Biochemist: The target is the damage-inducible protein DinB from Acidobacteriaceae, or possibly one domain of it. Its sequence is: MITISGNELQAWVDVVSQRWKDFIRAHPQVLTLPCDIRETQTVAQLLQHIVAVELRYAQRLAGVEETPYDSIPFDSAESIYHTHDQAMSVLSVVADRDDSFWDEWIQFATRSAGTMELPRHTVFVHLFMHSVRHYAQLATLVRQHGYPVDFAMDYIIMRPKNRPA

The starting design is a minibinder of 82 residues: SEEVEELAEEVVEELEEMVEKGASVEEVLEYLEKFLEKNPEKAYDLASELYRILVKMPNAEQLKEAHKRLVRILMRRRDEQQ

The two are predicted to dock like this:
């Protein structure tokens, strides 16, 4: 059986997010670049989508009311990644719950595909895979507009190389 | 904001001192709750900034536990207020 640590997935995506925050802080004009990813028109809106899914899925996993999507700010690196930090804080609340919590099926409405029912552990993995997928799209988009992304996002590069004691 | 970041750093320094003097998770949480009651409009922003500082600290388990409990309290209060 192959297992993946949820704490390691969260740490990986958290590092990826901080690198993107630093990139946007260094190149704030990137926020206004056009984006043709379905329901977004600017890079700022794509970043809003990334962190809104992170927060709302974290809240869904925790069983609390989801923050309305349209209330989530996207005007700066600071406001965007403040939402990410909220999401990570909410996830940390449930991270230590037992297998019965994570194996429980939860029902939720999606914006695009109607109502879904999935185990919490599937929703948890999707949260992180969704962010990385969109960051891959973003990296290509900003490079094509002349902003090379010079930091790694690969999981194997970002893991500690030393074995824990 | 820069103001919230500075507040979070000051709060963490105080919490570290409390733990060095033997404060329990409950005592750390009580301090955090009182601080947020004085600054309720900054509660969520401060909690998020505290997360950012604490995740980088290798030996802060009591502080991390208190922070988790604080976030749980804030989420519950938000839901009760609709």

Where does it sit?

Structural biologist: Binder helices 3 and 4 lie across a helical face of the target and a neighboring loop. The target offers acidic D14 and D85, polar H82, Q86 and S89, and a hydrophobic patch of V64, V90 and V93, with E65 in the loop. These structures and their effects on binding may be plausible, but all are computed rather than measured.

Biochemist: Take R to S at position 52 and R to M at position 78. What do those arginines do?

Structural biologist: R52, on helix 3, forms salt bridges with target D14 and D85, while R78, on helix 4, hydrogen bonds to the backbone of target E65. Computed binding goes down sharply, so the starting design remains the baseline. No reliable pose emerges. Both arginines may be anchors, though the pair of edits cannot separate their roles.

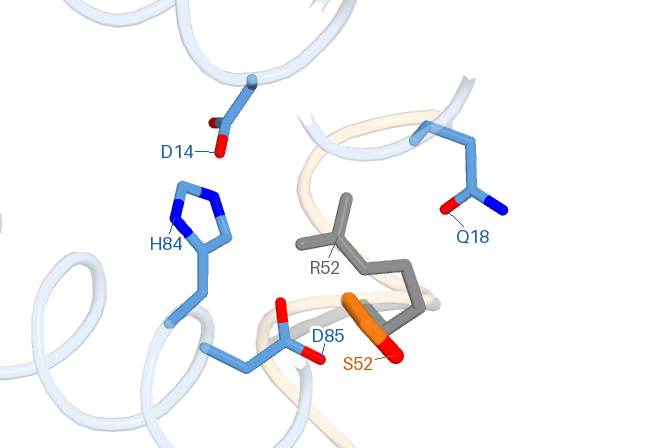
R to S at position 52 near target D14, Q18 and D85, with the old side chain gray, the new one orange and target residues blue. Dashes in these pictures mark polar contacts in a single prediction; some don't hold up in repeat predictions, and the text doesn't count them.

Biochemist: What about S to A at position 48 and M to L at position 75?

Structural biologist: S48, on helix 3, rests against target Q86, and M75, on helix 4, covers the valine patch. The modelled interaction gets stronger, making this the baseline. A48 touches target D85 as well as Q86, L75 keeps V64 and V90, and binder R72 gains a hydrogen bond to the backbone of target V93. Alanine favors helices and leucine is less flexible than methionine, so either could steady the interface.

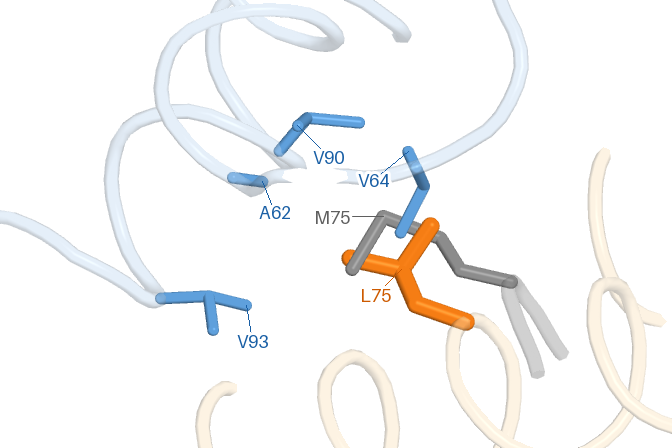
M to L at position 75 beside target V64, V90 and V93.

Biochemist: And A to T at position 47 with V to S at position 71?

Structural biologist: A47, on helix 3, only grazes target S89, whereas V71, on helix 4, sits against S89 and V93. The variant is computed to be unfavorable and is dropped. Both new residues make only faint contact. Binder Y51 trades target S89 for a hydrogen bond to D14, and binder H67 settles against S89. Those gains probably fail to repay the lost valine packing.

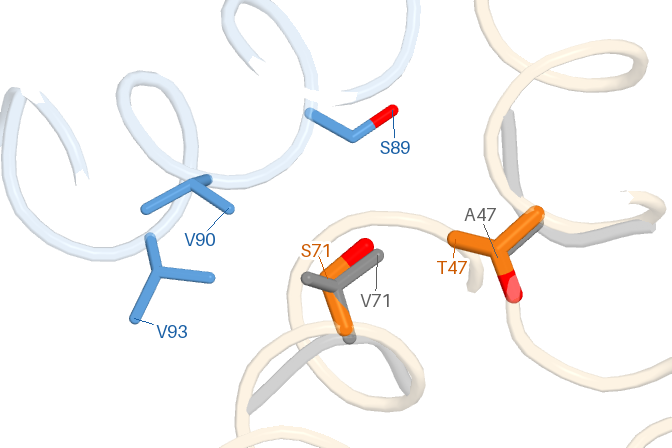
V to S at position 71 and A to T at position 47, with target S89, V90 and V93.

Biochemist: How does V to N at position 55 fare with R to N at position 78?

Structural biologist: V55, on helix 3, brushes target D14, and R78 holds the E65 backbone. These edits are predicted to weaken binding greatly, and the baseline stays. The binder cannot be placed with confidence. Asparagine may be too short to reach the target loop from position 78.

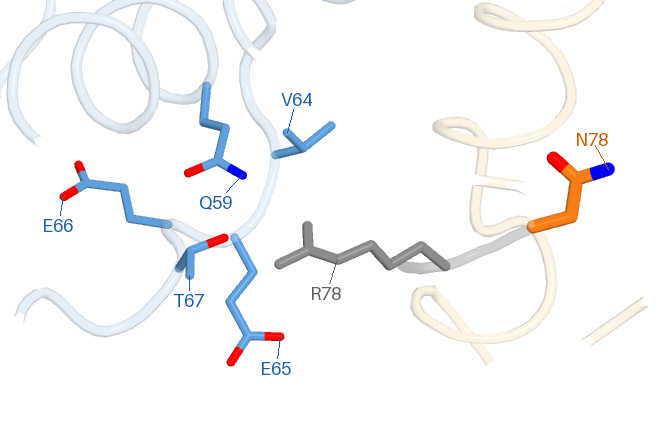
R to N at position 78, laid onto the baseline pose near target V64, E65 and E66.

Biochemist: What happens with Y to M at position 44 and R to E at position 72?

Structural biologist: Y44, on helix 3, has no stable target contact. R72, on helix 4, leans on target V93 and bonds to its backbone. Computed binding goes up, and both edits are carried forward. E72 gives up that hydrogen bond but keeps the packing and forms a salt bridge with target R97, while M44 stays unengaged. Charge matching is the likely reason, although neither edit is isolated.

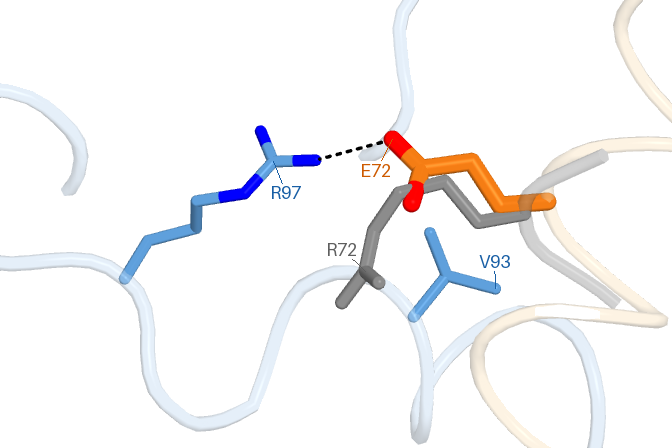
R to E at position 72 beside target V93 and R97.

Biochemist: Consider A to H at position 48 and R to S at position 78.

Structural biologist: A48 fits against target D85 and Q86, and R78 bonds to the E65 backbone. The modelled interaction gets much weaker, so neither edit is kept. With no trustworthy pose, I can only infer that histidine crowds a tight spot or serine releases the loop.

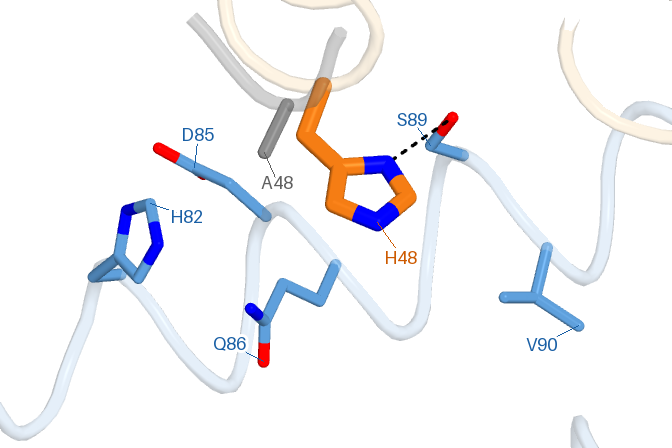
A to H at position 48 near target H82, D85 and Q86.

Biochemist: What of A to P at position 47, K to Y at position 68 and R to H at position 78?

Structural biologist: A47 skims target S89 and R78 holds the loop. K68, on helix 4, lies along target S92 and V93 and pairs with D96. The variant is computed to be highly unfavorable and is set aside. Its placement is uncertain. Proline could distort helix 3, tyrosine cannot keep the salt bridge, and histidine lacks arginine's reach.

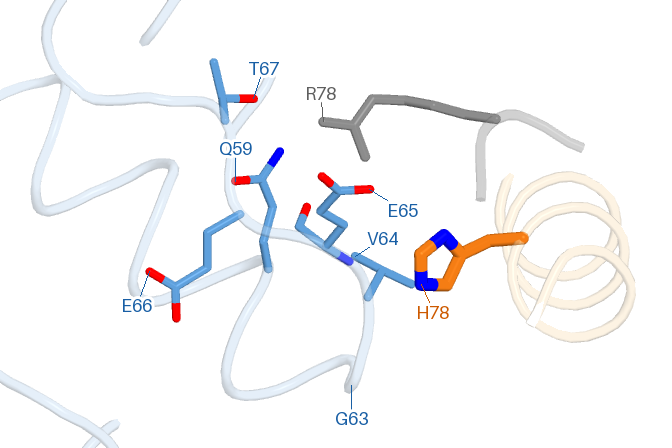
R to H at position 78, overlaid on the baseline pose by target V64, E65 and T67.

Biochemist: And Y to N at position 51, V to N at position 71 and D to S at position 79?

Structural biologist: Y51, on helix 3, covers target M88 and S89, and V71 meets S89 and V93. D79, on helix 4, touches target V64 and bonds to the E65 backbone. Computed binding goes down steeply, leaving the baseline in place. No dependable complex appears, plausibly because small polar side chains replace so much nonpolar surface.

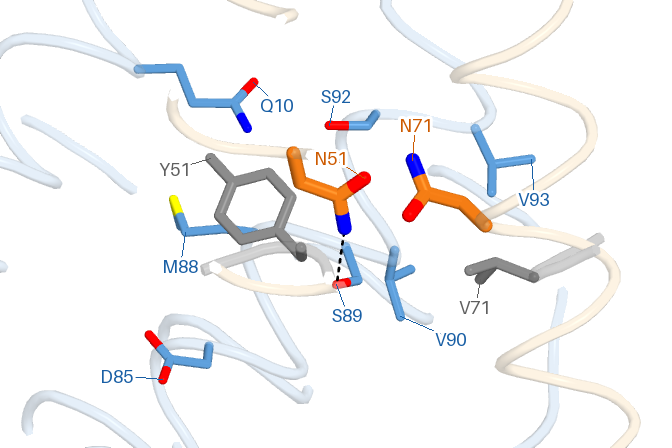
Y to N at position 51 and V to N at position 71, with target M88, S89 and V93.

Biochemist: How about V to A at position 19 and Q to K at position 62?

Structural biologist: Neither V19, on helix 1, nor Q62, on helix 4, consistently touches the target. Computed binding is essentially unchanged, and the baseline stays. The replacements make no lasting contact either, which probably explains it. Binder E49 loses its close approach to target D85, without evident benefit.

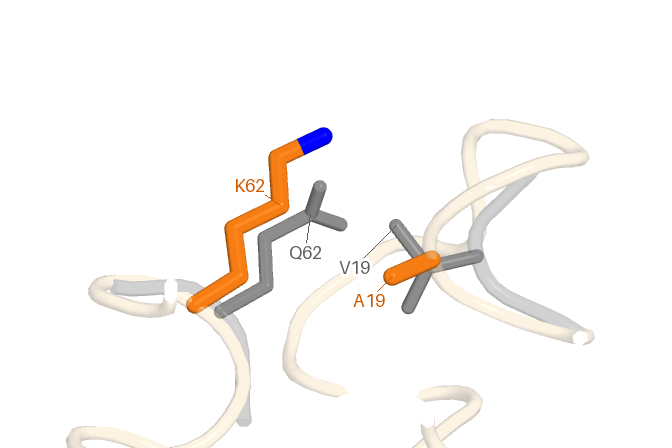
V to A at position 19 and Q to K at position 62, with no target residue near enough to draw.

Biochemist: What comes of D to S at position 45 and A to G at position 47?

Structural biologist: D45, on helix 3, rests on target H82 and hydrogen bonds to H82 and Q86, while A47 grazes S89. The pair is predicted to weaken binding severely and is discarded. S45 retains only the H82 hydrogen bond, and G47 still hardly meets S89. The lost contacts may matter, and glycine may also loosen the helix.

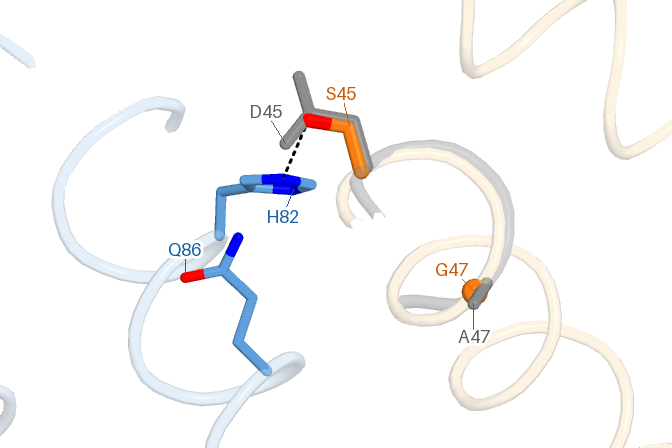
D to S at position 45 and A to G at position 47, with target H82 and Q86.

Biochemist: Take A to P at position 48 with K to Y at position 68.

Structural biologist: A48 adjoins target D85 and Q86, and K68 pairs with D96. The modelled interaction gets far weaker, so the baseline holds. There is no convincing pose. Proline lacks the backbone hydrogen a helix needs, and losing the lysine's charge could add to the cost.

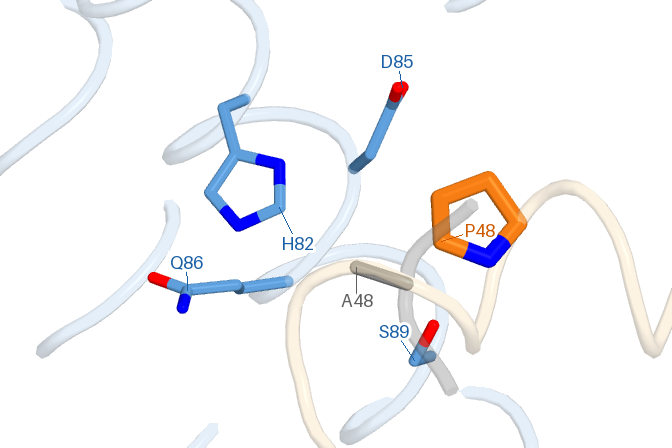
A to P at position 48, laid onto the baseline pose near target D85 and Q86.

Biochemist: What about R to M at position 52 and Q to K at position 82?

Structural biologist: R52 bridges target D14 and D85, and Q82, at the binder's tail, brushes target E65. Computed binding goes down a long way, and both edits are dropped. The arrangement is unresolved, but methionine offers length without charge, suggesting that the salt bridges matter.

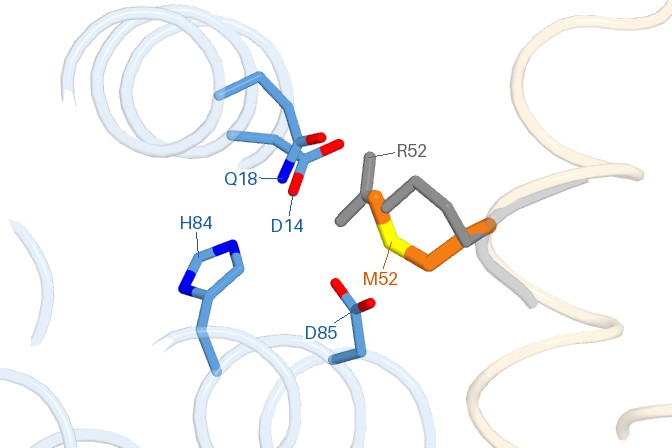
R to M at position 52, overlaid on the baseline pose by target D14, Q18 and D85.

Biochemist: And A to K at position 48 with V to I at position 71?

Structural biologist: A48 lies against target D85 and Q86, and V71 against S89 and V93. This is computed to be strongly unfavorable and is not kept. No clear pose results. Lysine might seem suited to target D85, but both edits add bulk where the helices probably have little room.

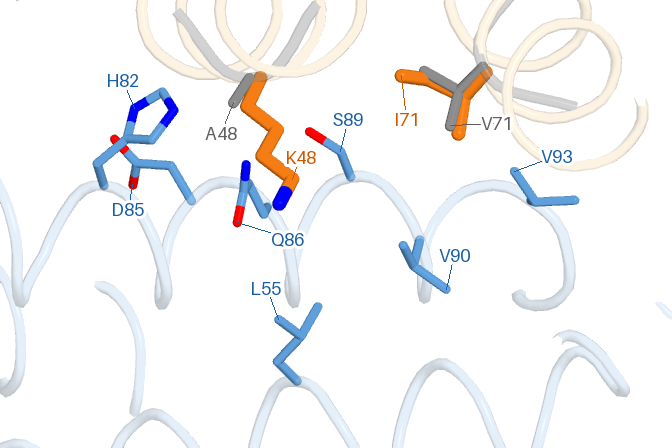
A to K at position 48 and V to I at position 71, laid onto the baseline pose with target D85, Q86, S89 and V93.

Biochemist: How does R to N at position 52 do with V to G at position 55?

Structural biologist: R52 engages target D14, Q18 and D85, while V55 just reaches D14. The variant is predicted to weaken binding greatly, and the baseline stands. The binder finds no reliable placement. Short, neutral asparagine cannot form salt bridges, and glycine may destabilize helix 3.

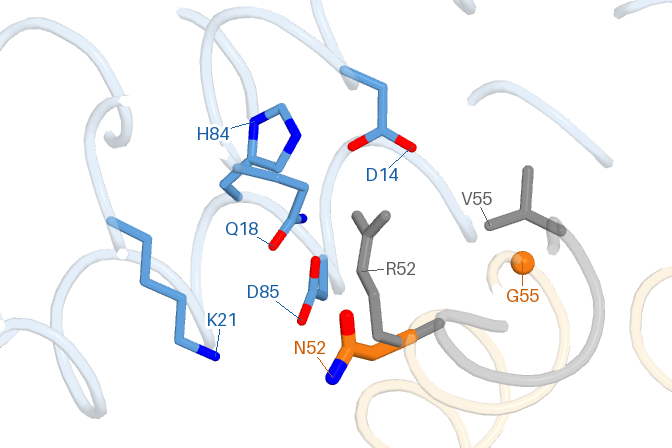
R to N at position 52 and V to G at position 55, with target D14, Q18 and D85.

Biochemist: Consider H to Y at position 67 and Q to D at position 82.

Structural biologist: H67, on helix 4, lightly touches target S89, as binder Q82 does target E65. The modelled interaction gets weaker, so neither edit stays. Y67 and the backbone of binder A47 hydrogen bond to target S89, and binder Y51 bonds to target Q10. However, D82 puts a negative charge near target E65. Binder E49 also loses its bond to target H82, and binder Y51 and R52 lose packing against target S89 and D85, respectively. Repulsion and lost contacts seem to outweigh the new bonds.

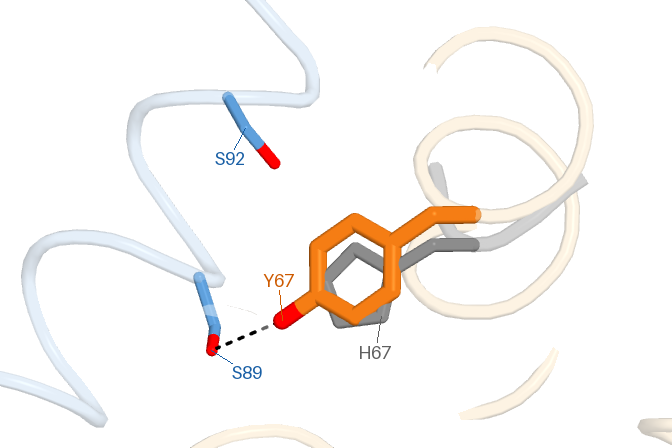
H to Y at position 67 beside target S89 and S92.

Biochemist: What happens with Y to L at position 51 and E to I at position 72?

Structural biologist: Y51 covers target M88 and S89, and E72 touches V93 and pairs with R97. Computed binding goes down heavily, and the baseline remains. No credible pose is available. Leucine may be a poor substitute for the broad ring, and isoleucine forfeits the salt bridge.

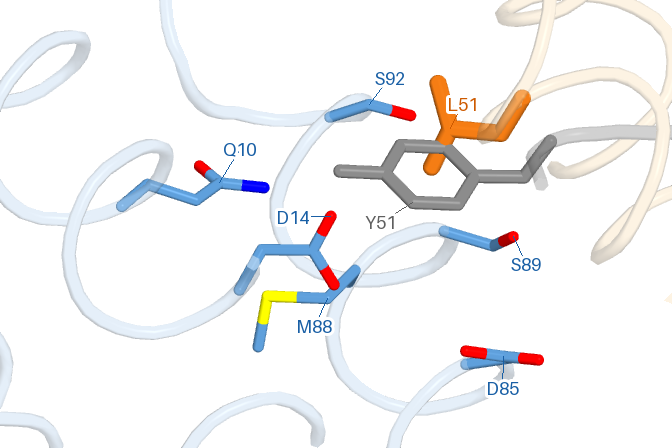
Y to L at position 51 near target M88, S89 and S92.

Biochemist: And A to L at position 48 with R to Q at position 52?

Structural biologist: A48 nestles against target D85 and Q86, beside the salt bridges of binder R52. The pair is computed to be very unfavorable and is set aside. The pose is again uncertain, with crowding at 48 and lost charge at 52 both plausible causes.

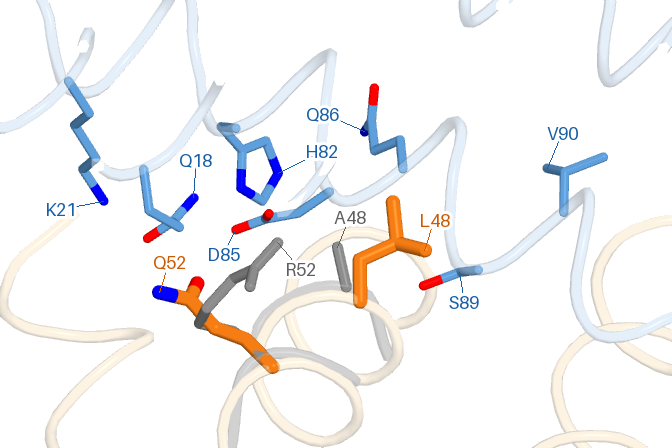
R to Q at position 52 and A to L at position 48, overlaid on the baseline pose with target Q18, D85 and Q86.

Biochemist: What about L to A at position 36, E to S at position 49 and D to Q at position 79?

Structural biologist: L36, on helix 2, has no lasting target contact. E49, on helix 3, bonds to target H82 but sits near acidic D85. D79 touches target V64 and bonds to the E65 backbone, close to that residue's negative charge. The variant is predicted to strengthen binding and becomes the baseline. S49 only grazes target H82, Q79 brushes G63 and V64, and A36 stays unengaged. Relief from repulsion may be worth more than the lost hydrogen bonds, though no single edit can take the credit.

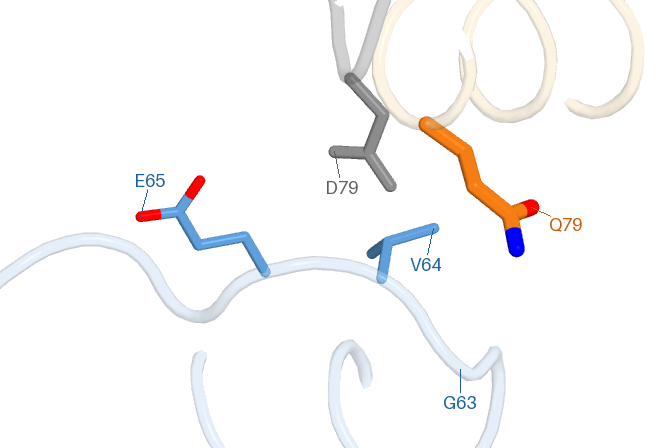
D to Q at position 79 near target G63, V64 and E65.

Biochemist: Which design comes out best overall?

Structural biologist: That one, with computed binding far above the start. It carries A36, M44, A48, S49, E72, L75 and Q79, and its predicted interface is confident. Its sequence is: SEEVEELAEEVVEELEEMVEKGASVEEVLEYLEKFAEKNPEKAMDLAASLYRILVKMPNAEQLKEAHKRLVEILLRRRQEQQ

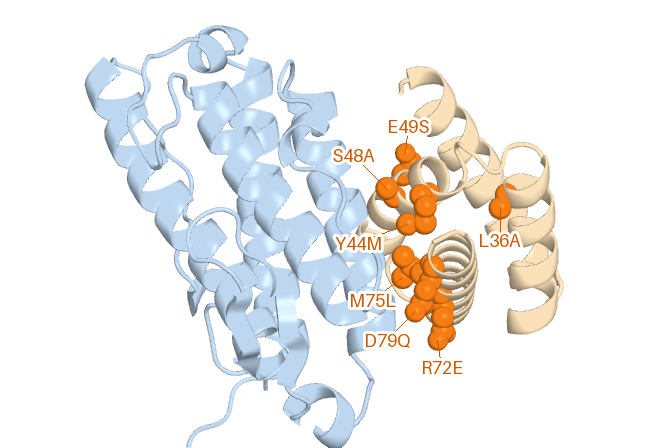
The whole final complex, with the target pale blue, the binder pale orange and side chains that differ from the start as orange spheres.

Biochemist: So what does this target want from a binder?

Structural biologist: The predictions favor compact packing bordered by complementary charges, though the edits come in groups, so individual roles are inferred. On binder helix 3, that means aspartate at 45 for target H82 and Q86, a small alanine at 48, tyrosine at 51 over target M88 and S89, and arginine at 52 for target D14 and D85. On helix 4, it means valine at 71 and leucine at 75 on the hydrophobic patch, lysine at 68 for target D96, glutamate at 72 for target R97, and arginine at 78 reaching the target's E65 backbone.

They also favor neutral residues at binder positions 49, 79 and 82, which face target acids. They disfavor bulk at 48, polar residues at 71, proline or glycine within helix 3, and replacing the arginine at 52 or 78.